Q: What are the target and the starting design, and how do they fit together?

Target, a cupin type-2 domain-containing protein from Lentisphaerota: MIRKFEAAVKEFDKCHDGKGVLLCTEMLAEYQRKEPGVKFYHDNILQPGDSIGEHLHKDDEEVYIIIEGTGIMKVDGKEERVQSGDVCITRKGHSHSLVNTGKTPMHFLVVGVVLQKAGY

Starting minibinder: GLKEIAKRMKKVAEKYKKKLEKGGVDEKVIKEIKEEFKKEIKKVKKEYGKEAAKDSLKANREVRLELALFVRLAKAESLEEMREIVKRN

Modelled complex:
């Protein structure tokens, strides 16, 4: 399947009880997932000092790809500094958070994937 | 196109960066600035949605960076926070 590039811009104030505002652009606008697999593709911008609060992934996993900027990524209590080119995968049953600790906006991509449909 | 949209947004941002740096910024002025950012955010989201596929990824990124700045300023809770946001961008 080929999806034409479509973008829908969203804002999440205090995303997952974080700080500030996440600018979240849905890159698969109007994509409707019917089966396990790709759920979304987001292009995200997070201002200096802002964050996505820690949250659990019950039935999905997420891949974060850092394009520009620096921050601290926490996965299941383990903190690591992240920068351009770094990739973080948070698998089903695990939690993560992200803080922009740099002095400029952080640009990163997120791909969400549902591995197994819950409830049948 | 998106480059012209980004240039317009940068001019708007510069205008209000200067206004925020001046003395005499009271609650009424803060409210007016935030309303102008909200109006521009709405306009740009519509324009960007129509133009995103017609221009380079670089131009797309420039618009989104300015939009992230505008949204953050519109959501700021104080003059001090607005000044810090402007200082970092």
């Amino acid at each position: 399947m080929i999806r034409k590039f479509e973008a829908a811009v969203k804002e999440f104030d205090k995303c997952h009880d974080g700080k500030g505002v996440l600018l979240c652009t849905e890159m698969l606008a109007e994509y409707q997932r019917k089966e396990p697999g790709v759920k979304f593709y987001h292009d995200n911008i997070l201002q200096p000092g802002d964050s996505i609060g820690e949250h659990l992934h019950k039935d999905d996993e997420e891949v974060y790809i850092i394009i520009e900027g620096t921050g601290i990524m926490k996965v299941d209590g383990k903190e690591e500094r992240v920068q351009s080119g770094d990739v973080c995968i948070t698998r089903k049953g695990h939690s993560h958070s992200l803080v922009n600790t740099g002095k400029t906006p952080m640009h990163f991509l997120v791909v969400g994937v549902v591995l197994q449909k819950a409830g049948y | 196109g998106l480059k012209e949209i980004a240039k317009r947004m940068k001019k708007v941002a510069e205008k209000y960066k200067k206004k925020l740096e001046k003395g005499g910024v009271d609650e009424k002025v803060i409210k007016e600035i935030k309303e102008e950012f909200k109006k521009e955010i709405k306009k740009v989201k519509k324009e960007y949605g129509k133009e995103a596929a017609k221009d380079s990824l670089k131009a797309n990124r420039e618009v989104r960076l300015e939009l992230a700045l505008f949204v953050r300023l519109a959501k700021a809770e104080s003059l001090e926070e607005m000044r810090e946001i402007v200082k970092r961008n």

A: All structures and binding labels here come from computed models of the interface, not from measurements. The binder's third helix lies across the target's strands, with L65, L67, A68 and V71 against a patch including target V9, V21, L23 and I45. Binder K45, R61, R64 and R72 form salt bridges with target E11, E68, D43 and D50, respectively. The second helix reaches target F5 and V9, and the binder's tail meets target Q47 and P48.

Q: The first round is Y48N/N60V/L65N. What do those binder residues touch?

A: Y48 rests on target V9, N60 on F5, and L65 on I45 and P105. The variant ranks far worse, with no reliable pose. Two small polar asparagines probably cover the hydrophobic surface poorly.

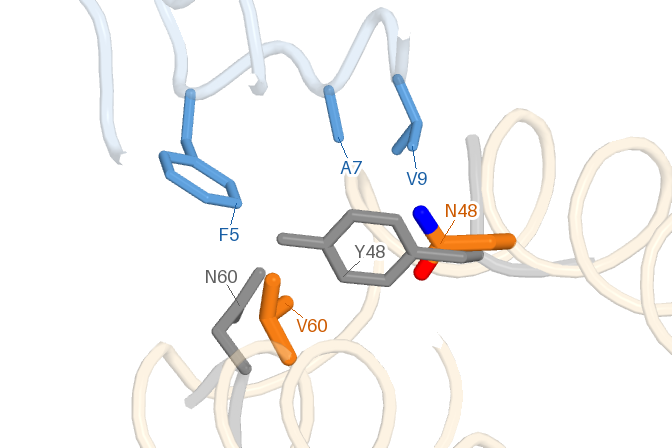
Y48N/N60V near target F5, A7 and V9, with old side chains gray, new ones orange and target residues blue. Only one of the repeated predictions is pictured each time, with dashes for its possible hydrogen bonds; the discussion ignores those that don't recur across predictions.

Q: What about Y48L/L65M/V71I?

A: Y48 and L65 sit as before, and V71 lies against target E11 and V21. The combination is predicted to be deleterious. M65 keeps leucine's partners, but L48 only grazes target A7 and V9, and I71 loses V21. Looser packing may outweigh a new salt bridge from binder K75 to target D13.

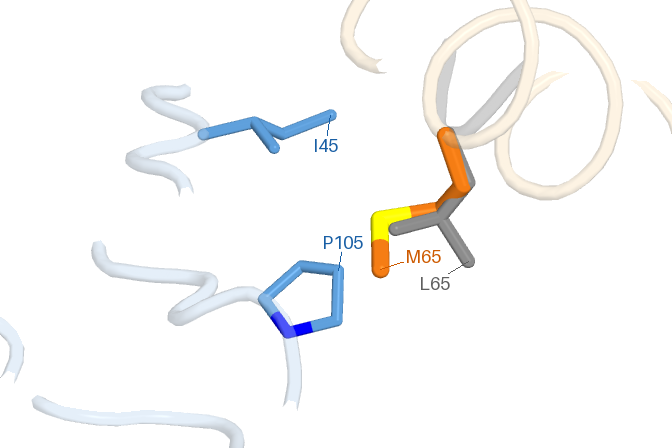
L65M beside target I45 and P105.

Q: How does L67V/L69H/N89Y fare?

A: L67 covers target V9 and L23, L69 brushes Q47, and N89 hydrogen-bonds to Q47. This is expected to be a weaker binder. The shorter V67 misses target V9, H69 stays marginal, and Y89 finds no lasting partner. Binder R88 also loses its hydrogen bond to the target's P48 backbone, so several losses may add up.

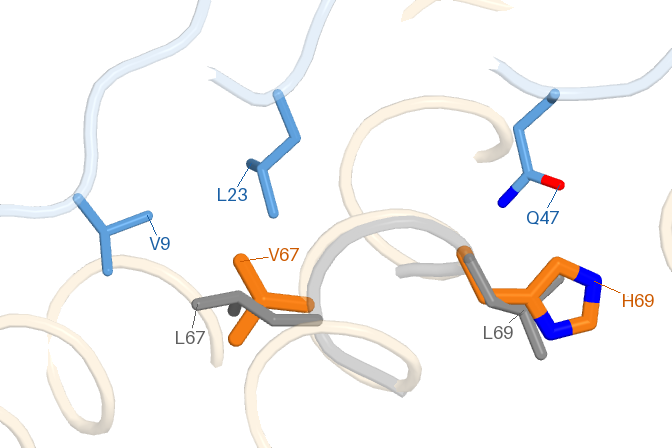
L67V/L69H with target V9, L23 and Q47.

Q: And L67F/R72D/R88Y?

A: L67 touches target V9 and L23, and R88 holds P48. R72 lies along target G20, V21 and Q47 and pairs with D50. These edits are predicted to destabilize the complex greatly, and no dependable pose emerges. Placing aspartate opposite target D50 plausibly turns attraction into repulsion, though the rings could also interfere.

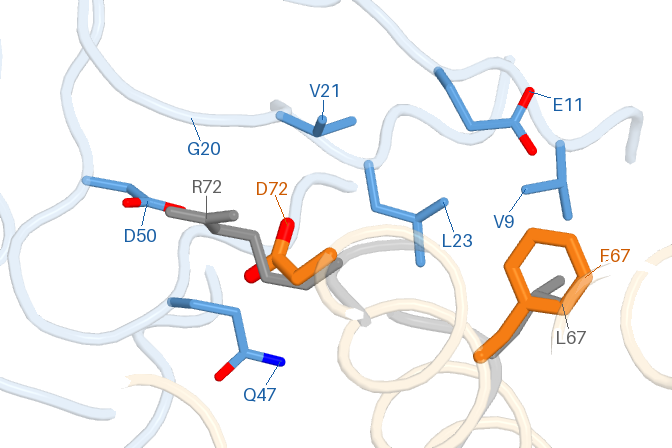
R72D/L67F with target V9, L23, Q47 and D50.

Q: What happens with R61D/L65Y/L69F?

A: R61 pairs with target E68, L65 sits on I45 and P105, and L69 skims Q47. The variant ranks better and becomes the running best. Y65 keeps leucine's contacts, adds target H107 and hydrogen-bonds to E68, while binder K75 gains a salt bridge to target D13. F69 remains peripheral, and D61 lies near the like-charged target D43. Tyrosine's ring and hydroxyl seem the likeliest help, but this round cannot separate the edits.

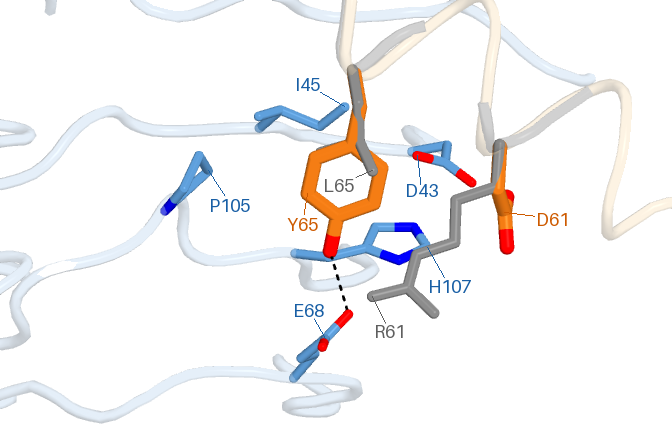
L65Y/R61D among target D43, I45, E68, P105 and H107.

Q: From that design, what does G49L/L67F/R88K do?

A: G49 lightly touches target A7, L67 covers V9 and L23, and R88 leans on P48. A much weaker binder is expected, with no convincing placement. Leucine may not fit where glycine approaches the target, and phenylalanine may crowd the space at 67.

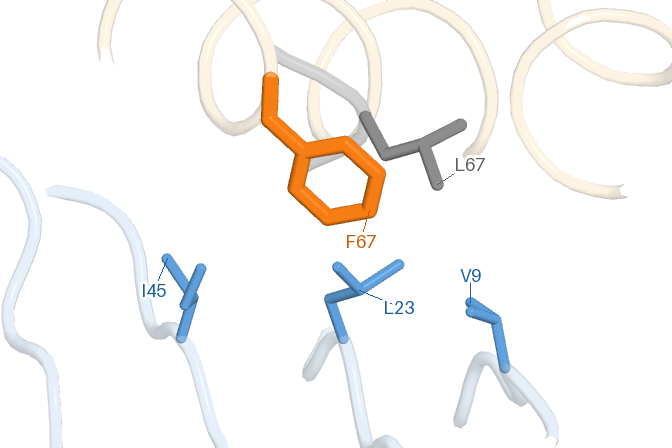
L67F overlaid on the earlier pose, with target V9, L23 and I45.

Q: How about K45I/R64Q/V71L?

A: K45 contacts target V9 and pairs with E11, R64 rests on T25 and pairs with D43, and V71 meets E11 and V21. The prediction is strongly deleterious, leaving the pose uncertain. Giving up both positive charges against this acidic surface is a plausible cause.

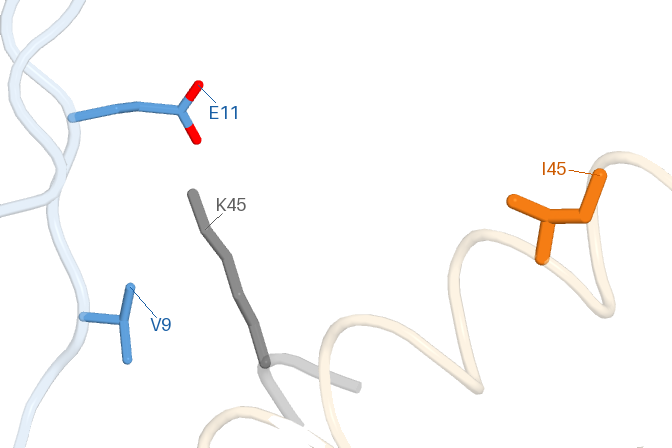
K45I overlaid on the earlier pose, with target V9 and E11.

Q: What comes of K45R/D61L/K75R?

A: K45 pairs with target E11, and D61 sits near D43. K75 bridges target E11 and D13 and touches V21. This variant ranks worse. Both arginines keep the salt bridges and L61 meets target H107, but R75 leaves V21, and binder R64 loses its packing on target T25 and D43. Preserving charge may not suffice when packing changes.

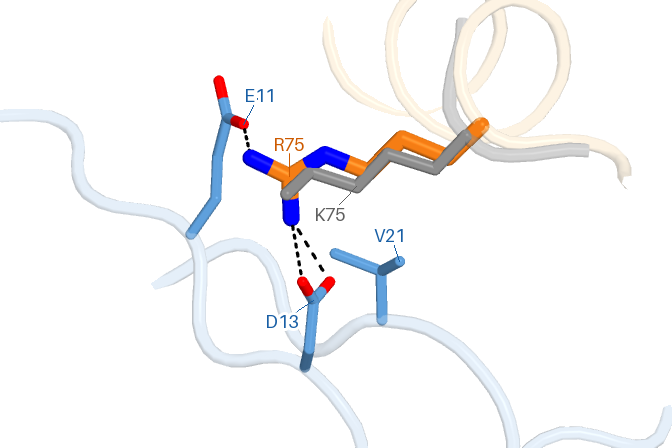
K75R with target E11, D13 and V21.

Q: And I41K/N60F/N89D?

A: I41 hardly reaches target E11, N60 now has no consistent partner, and N89 hydrogen-bonds to Q47. The edits are predicted to destabilize the complex severely, and the binder finds no clear position. The sparse original contacts do not explain so large an effect.

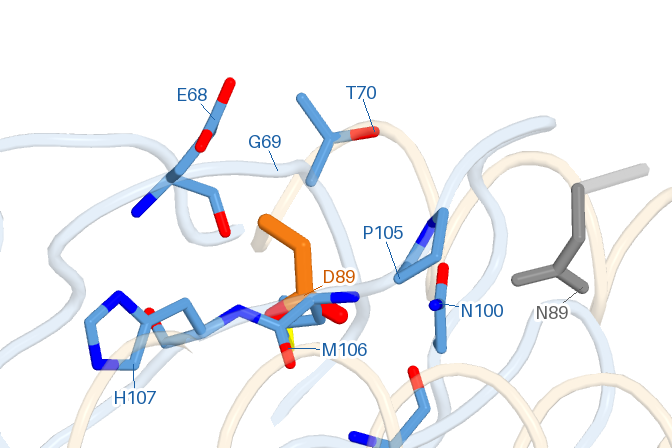
N89D overlaid on the earlier pose, with target residues including E68, P105 and H107.

Q: What does A53N/R88A bring?

A: A53, in a binder loop, just grazes target F5, while R88 rests on P48. The pair is predicted to be beneficial and is carried forward in the running best. N53 lies against target K4 and F5 and hydrogen-bonds to their backbone, probably anchoring the loop through its amide. A88 still touches target P48, suggesting that arginine's length is unnecessary, and binder V71 gains target L23.

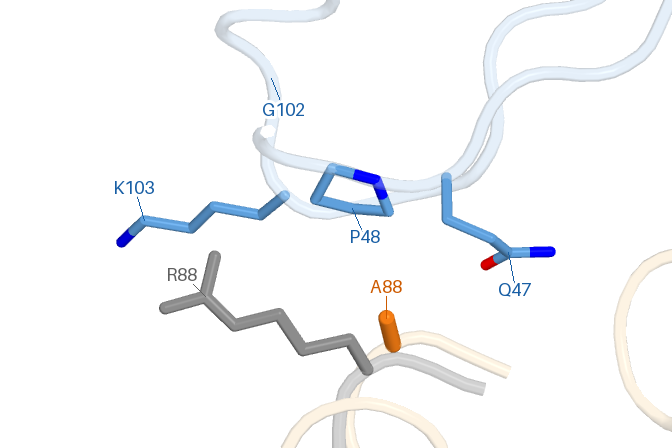
R88A near target Q47 and P48.

Q: Building on that, what about R64S/A88Q?

A: R64 lies on target T25 and pairs with D43, and A88 touches P48. The result ranks much worse and lacks a trustworthy pose. Serine has neither arginine's reach nor its charge, which may matter, although glutamine could contribute too.

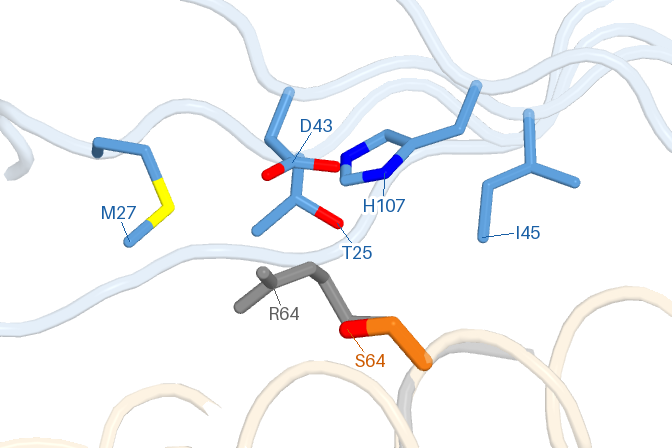
R64S overlaid on the earlier pose, with target T25, D43 and I45.

Q: How does Y48W/Y65R compare?

A: Y48 covers target A7 and V9. Y65 spans target I45, P105 and H107 and bonds to E68. The variant is expected to be a weaker binder. W48 adds target F5, but R65 forms a salt bridge to E68 without the ring's packing, and binder K45 loses target V9. The new charge pair probably cannot replace that coverage.

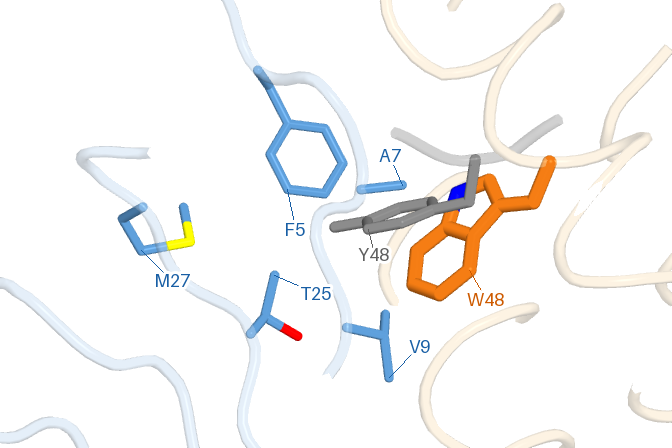
Y48W with target F5, A7 and V9.

Q: What is the effect of R64L/K75W/A88M?

A: R64 pairs with target D43, K75 with E11 and D13, and A88 meets P48. The set is predicted to be highly deleterious, with no settled pose. Hydrophobic replacements would leave those target carboxylates without their positive partners, a likely cost.

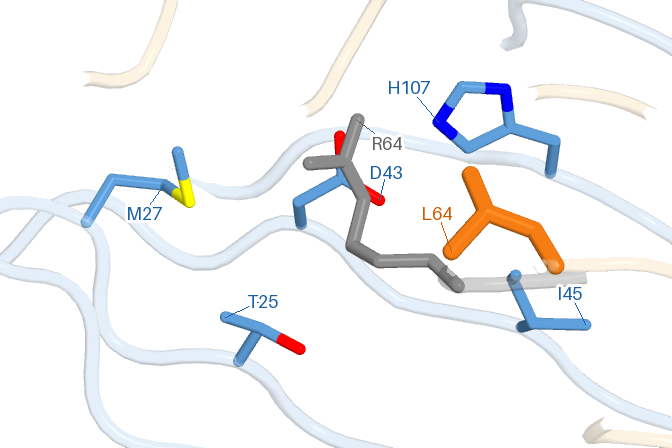
R64L overlaid on the earlier pose, with target T25, D43 and I45.

Q: And I41V/Y65L?

A: I41 brushes target E11, while Y65 contacts I45, P105, H107 and E68. This ranks far worse. The pose shifts, L65 keeps only target I45, and binder V71 loses target L23. Since V41 touches as little as isoleucine does, the missing tyrosine is the likelier cause.

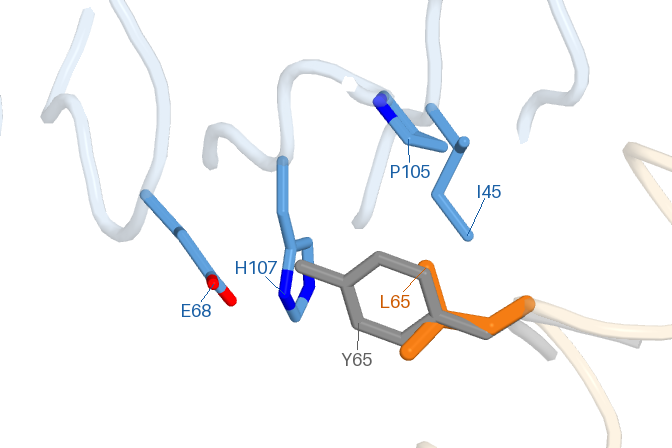
Y65L with target I45, E68, P105 and H107.

Q: Where does R64M/R72Q/A88T lead?

A: R64 and R72 pair with target D43 and D50, respectively, and A88 sits on P48. Marked destabilization of the complex is predicted, and no pose is credible. Methionine and glutamine retain some length but no charge, so the loss of both salt bridges may be responsible.

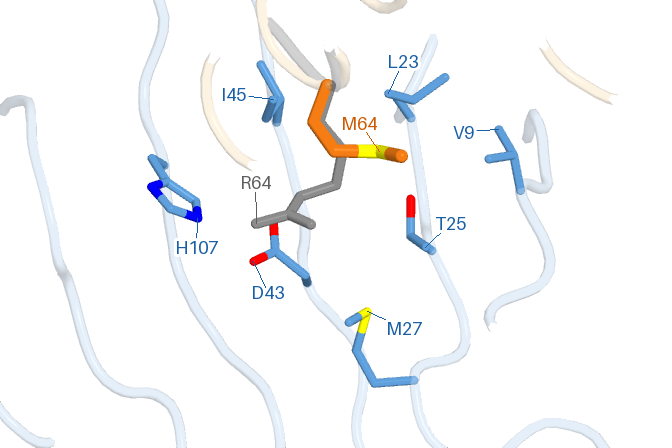
R64M overlaid on the earlier pose, with target T25, D43 and I45.

Q: What about Y48F/R72L?

A: Y48 rests on target A7 and V9, and R72 runs along V21 and Q47 to pair with D50. A far weaker binder is expected, without a reliable placement. Phenylalanine keeps the ring, so suspicion falls mainly on leucine, which cannot pair with target D50, though the missing hydroxyl may also count.

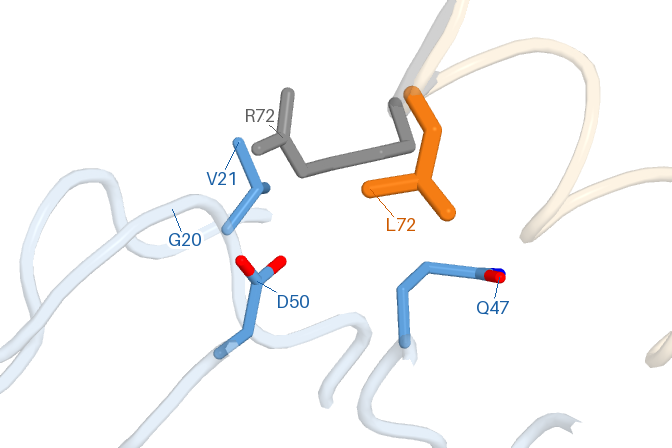
R72L overlaid on the earlier pose, with target V21, Q47 and D50.

Q: How does Y48L/V71R turn out?

A: Y48 covers target A7 and V9, and V71 sits against E11 and L23. The pair is predicted to be strongly deleterious. R71 forms salt bridges with target E11 and D13 but leaves L23, while L48 makes no lasting contact. Extra charge pairs apparently do not repay the lost hydrophobic packing.

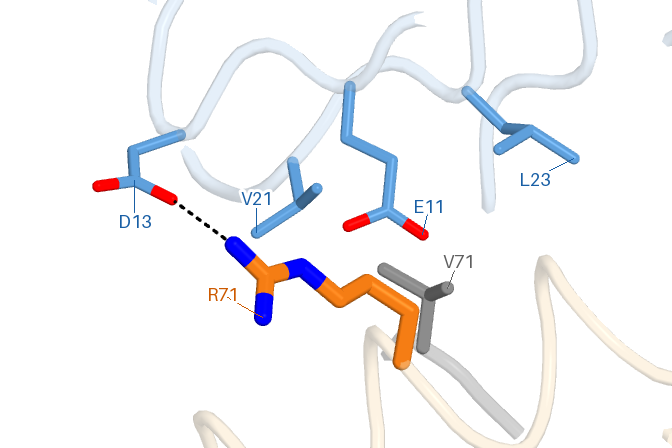
V71R with target E11, D13, V21 and L23.

Q: And L2A/N53A/V71Q?

A: L2 has no regular target partner, N53 bonds to the backbone of target K4 and F5, and V71 meets E11 and L23. The variant ranks much worse. A2 remains uninvolved, A53 only skims target F5, and Q71 scarcely reaches V21 and L23. Losing both the loop anchor and valine's compact fit probably explains it.

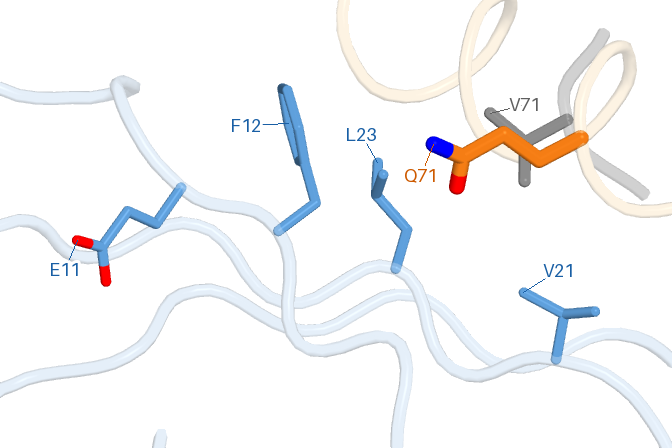
V71Q with target E11, V21 and L23.

Q: What happens with R64Q/Y65K?

A: R64 contacts target T25 and pairs with D43, while Y65 covers I45, P105 and H107 and bonds to E68. The edits are predicted to destabilize the complex. Q64 hydrogen-bonds to target T25 and D43, so a pose can survive without that salt bridge. K65 keeps target I45 and pairs with E68 but loses P105 and H107, again suggesting that the ring matters.

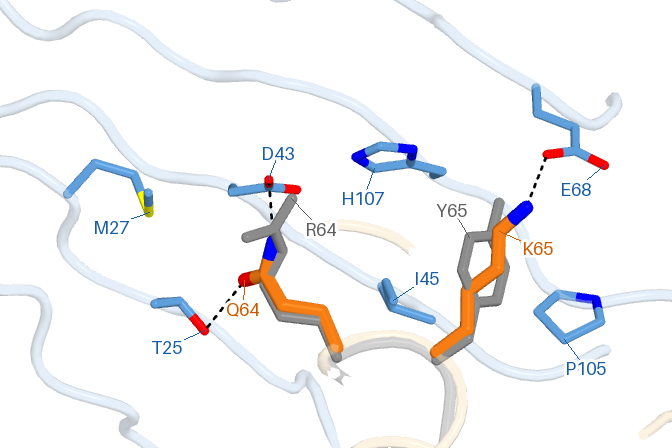
R64Q/Y65K with target T25, D43, I45, E68, P105 and H107.

Q: Which design is best overall?

A: It is the one carrying A53N/R61D/L65Y/L69F/R88A. It ranks far better than the start and has a confidently predicted interface.

Final sequence: GLKEIAKRMKKVAEKYKKKLEKGGVDEKVIKEIKEEFKKEIKKVKKEYGKEANKDSLKANDEVRYELAFFVRLAKAESLEEMREIVKAN

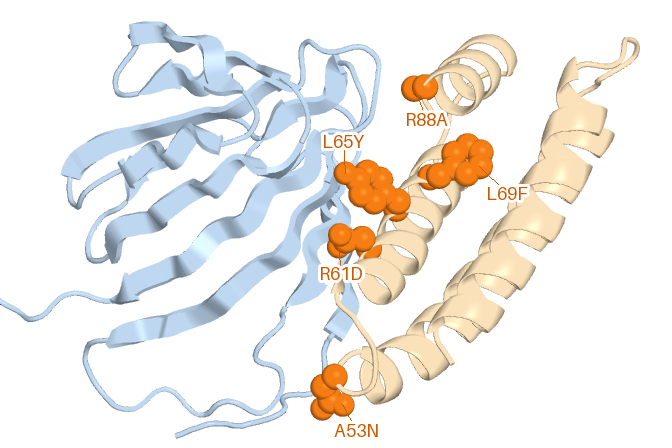
The final complex, with the target pale blue, the binder pale orange and side chains changed from the start as orange spheres.

Q: What does this target want from a binder?

A: The predictions favor a close-fitting hydrophobic center: binder L67, A68 and a compact V71 over target V9, L23 and I45, with Y48 on target A7 and V9. At binder position 65 they favor tyrosine, whose ring covers target I45, P105 and H107 while its hydroxyl reaches E68.

Around that center, they favor positive side chains facing the target's acids: binder K45 at E11, R64 at D43, R72 at D50, and K75 at E11 and D13. At the edges, binder N53 suits the backbone of target K4 and F5, alanine suffices at 88 beside target P48, and N89 supplies a hydrogen bond to target Q47.

The predictions disfavor removing those positive charges, trading packing for new salt bridges at binder positions 65 or 71, and shrinking or enlarging L67. Because every round combines edits, these preferences for individual positions remain inferences.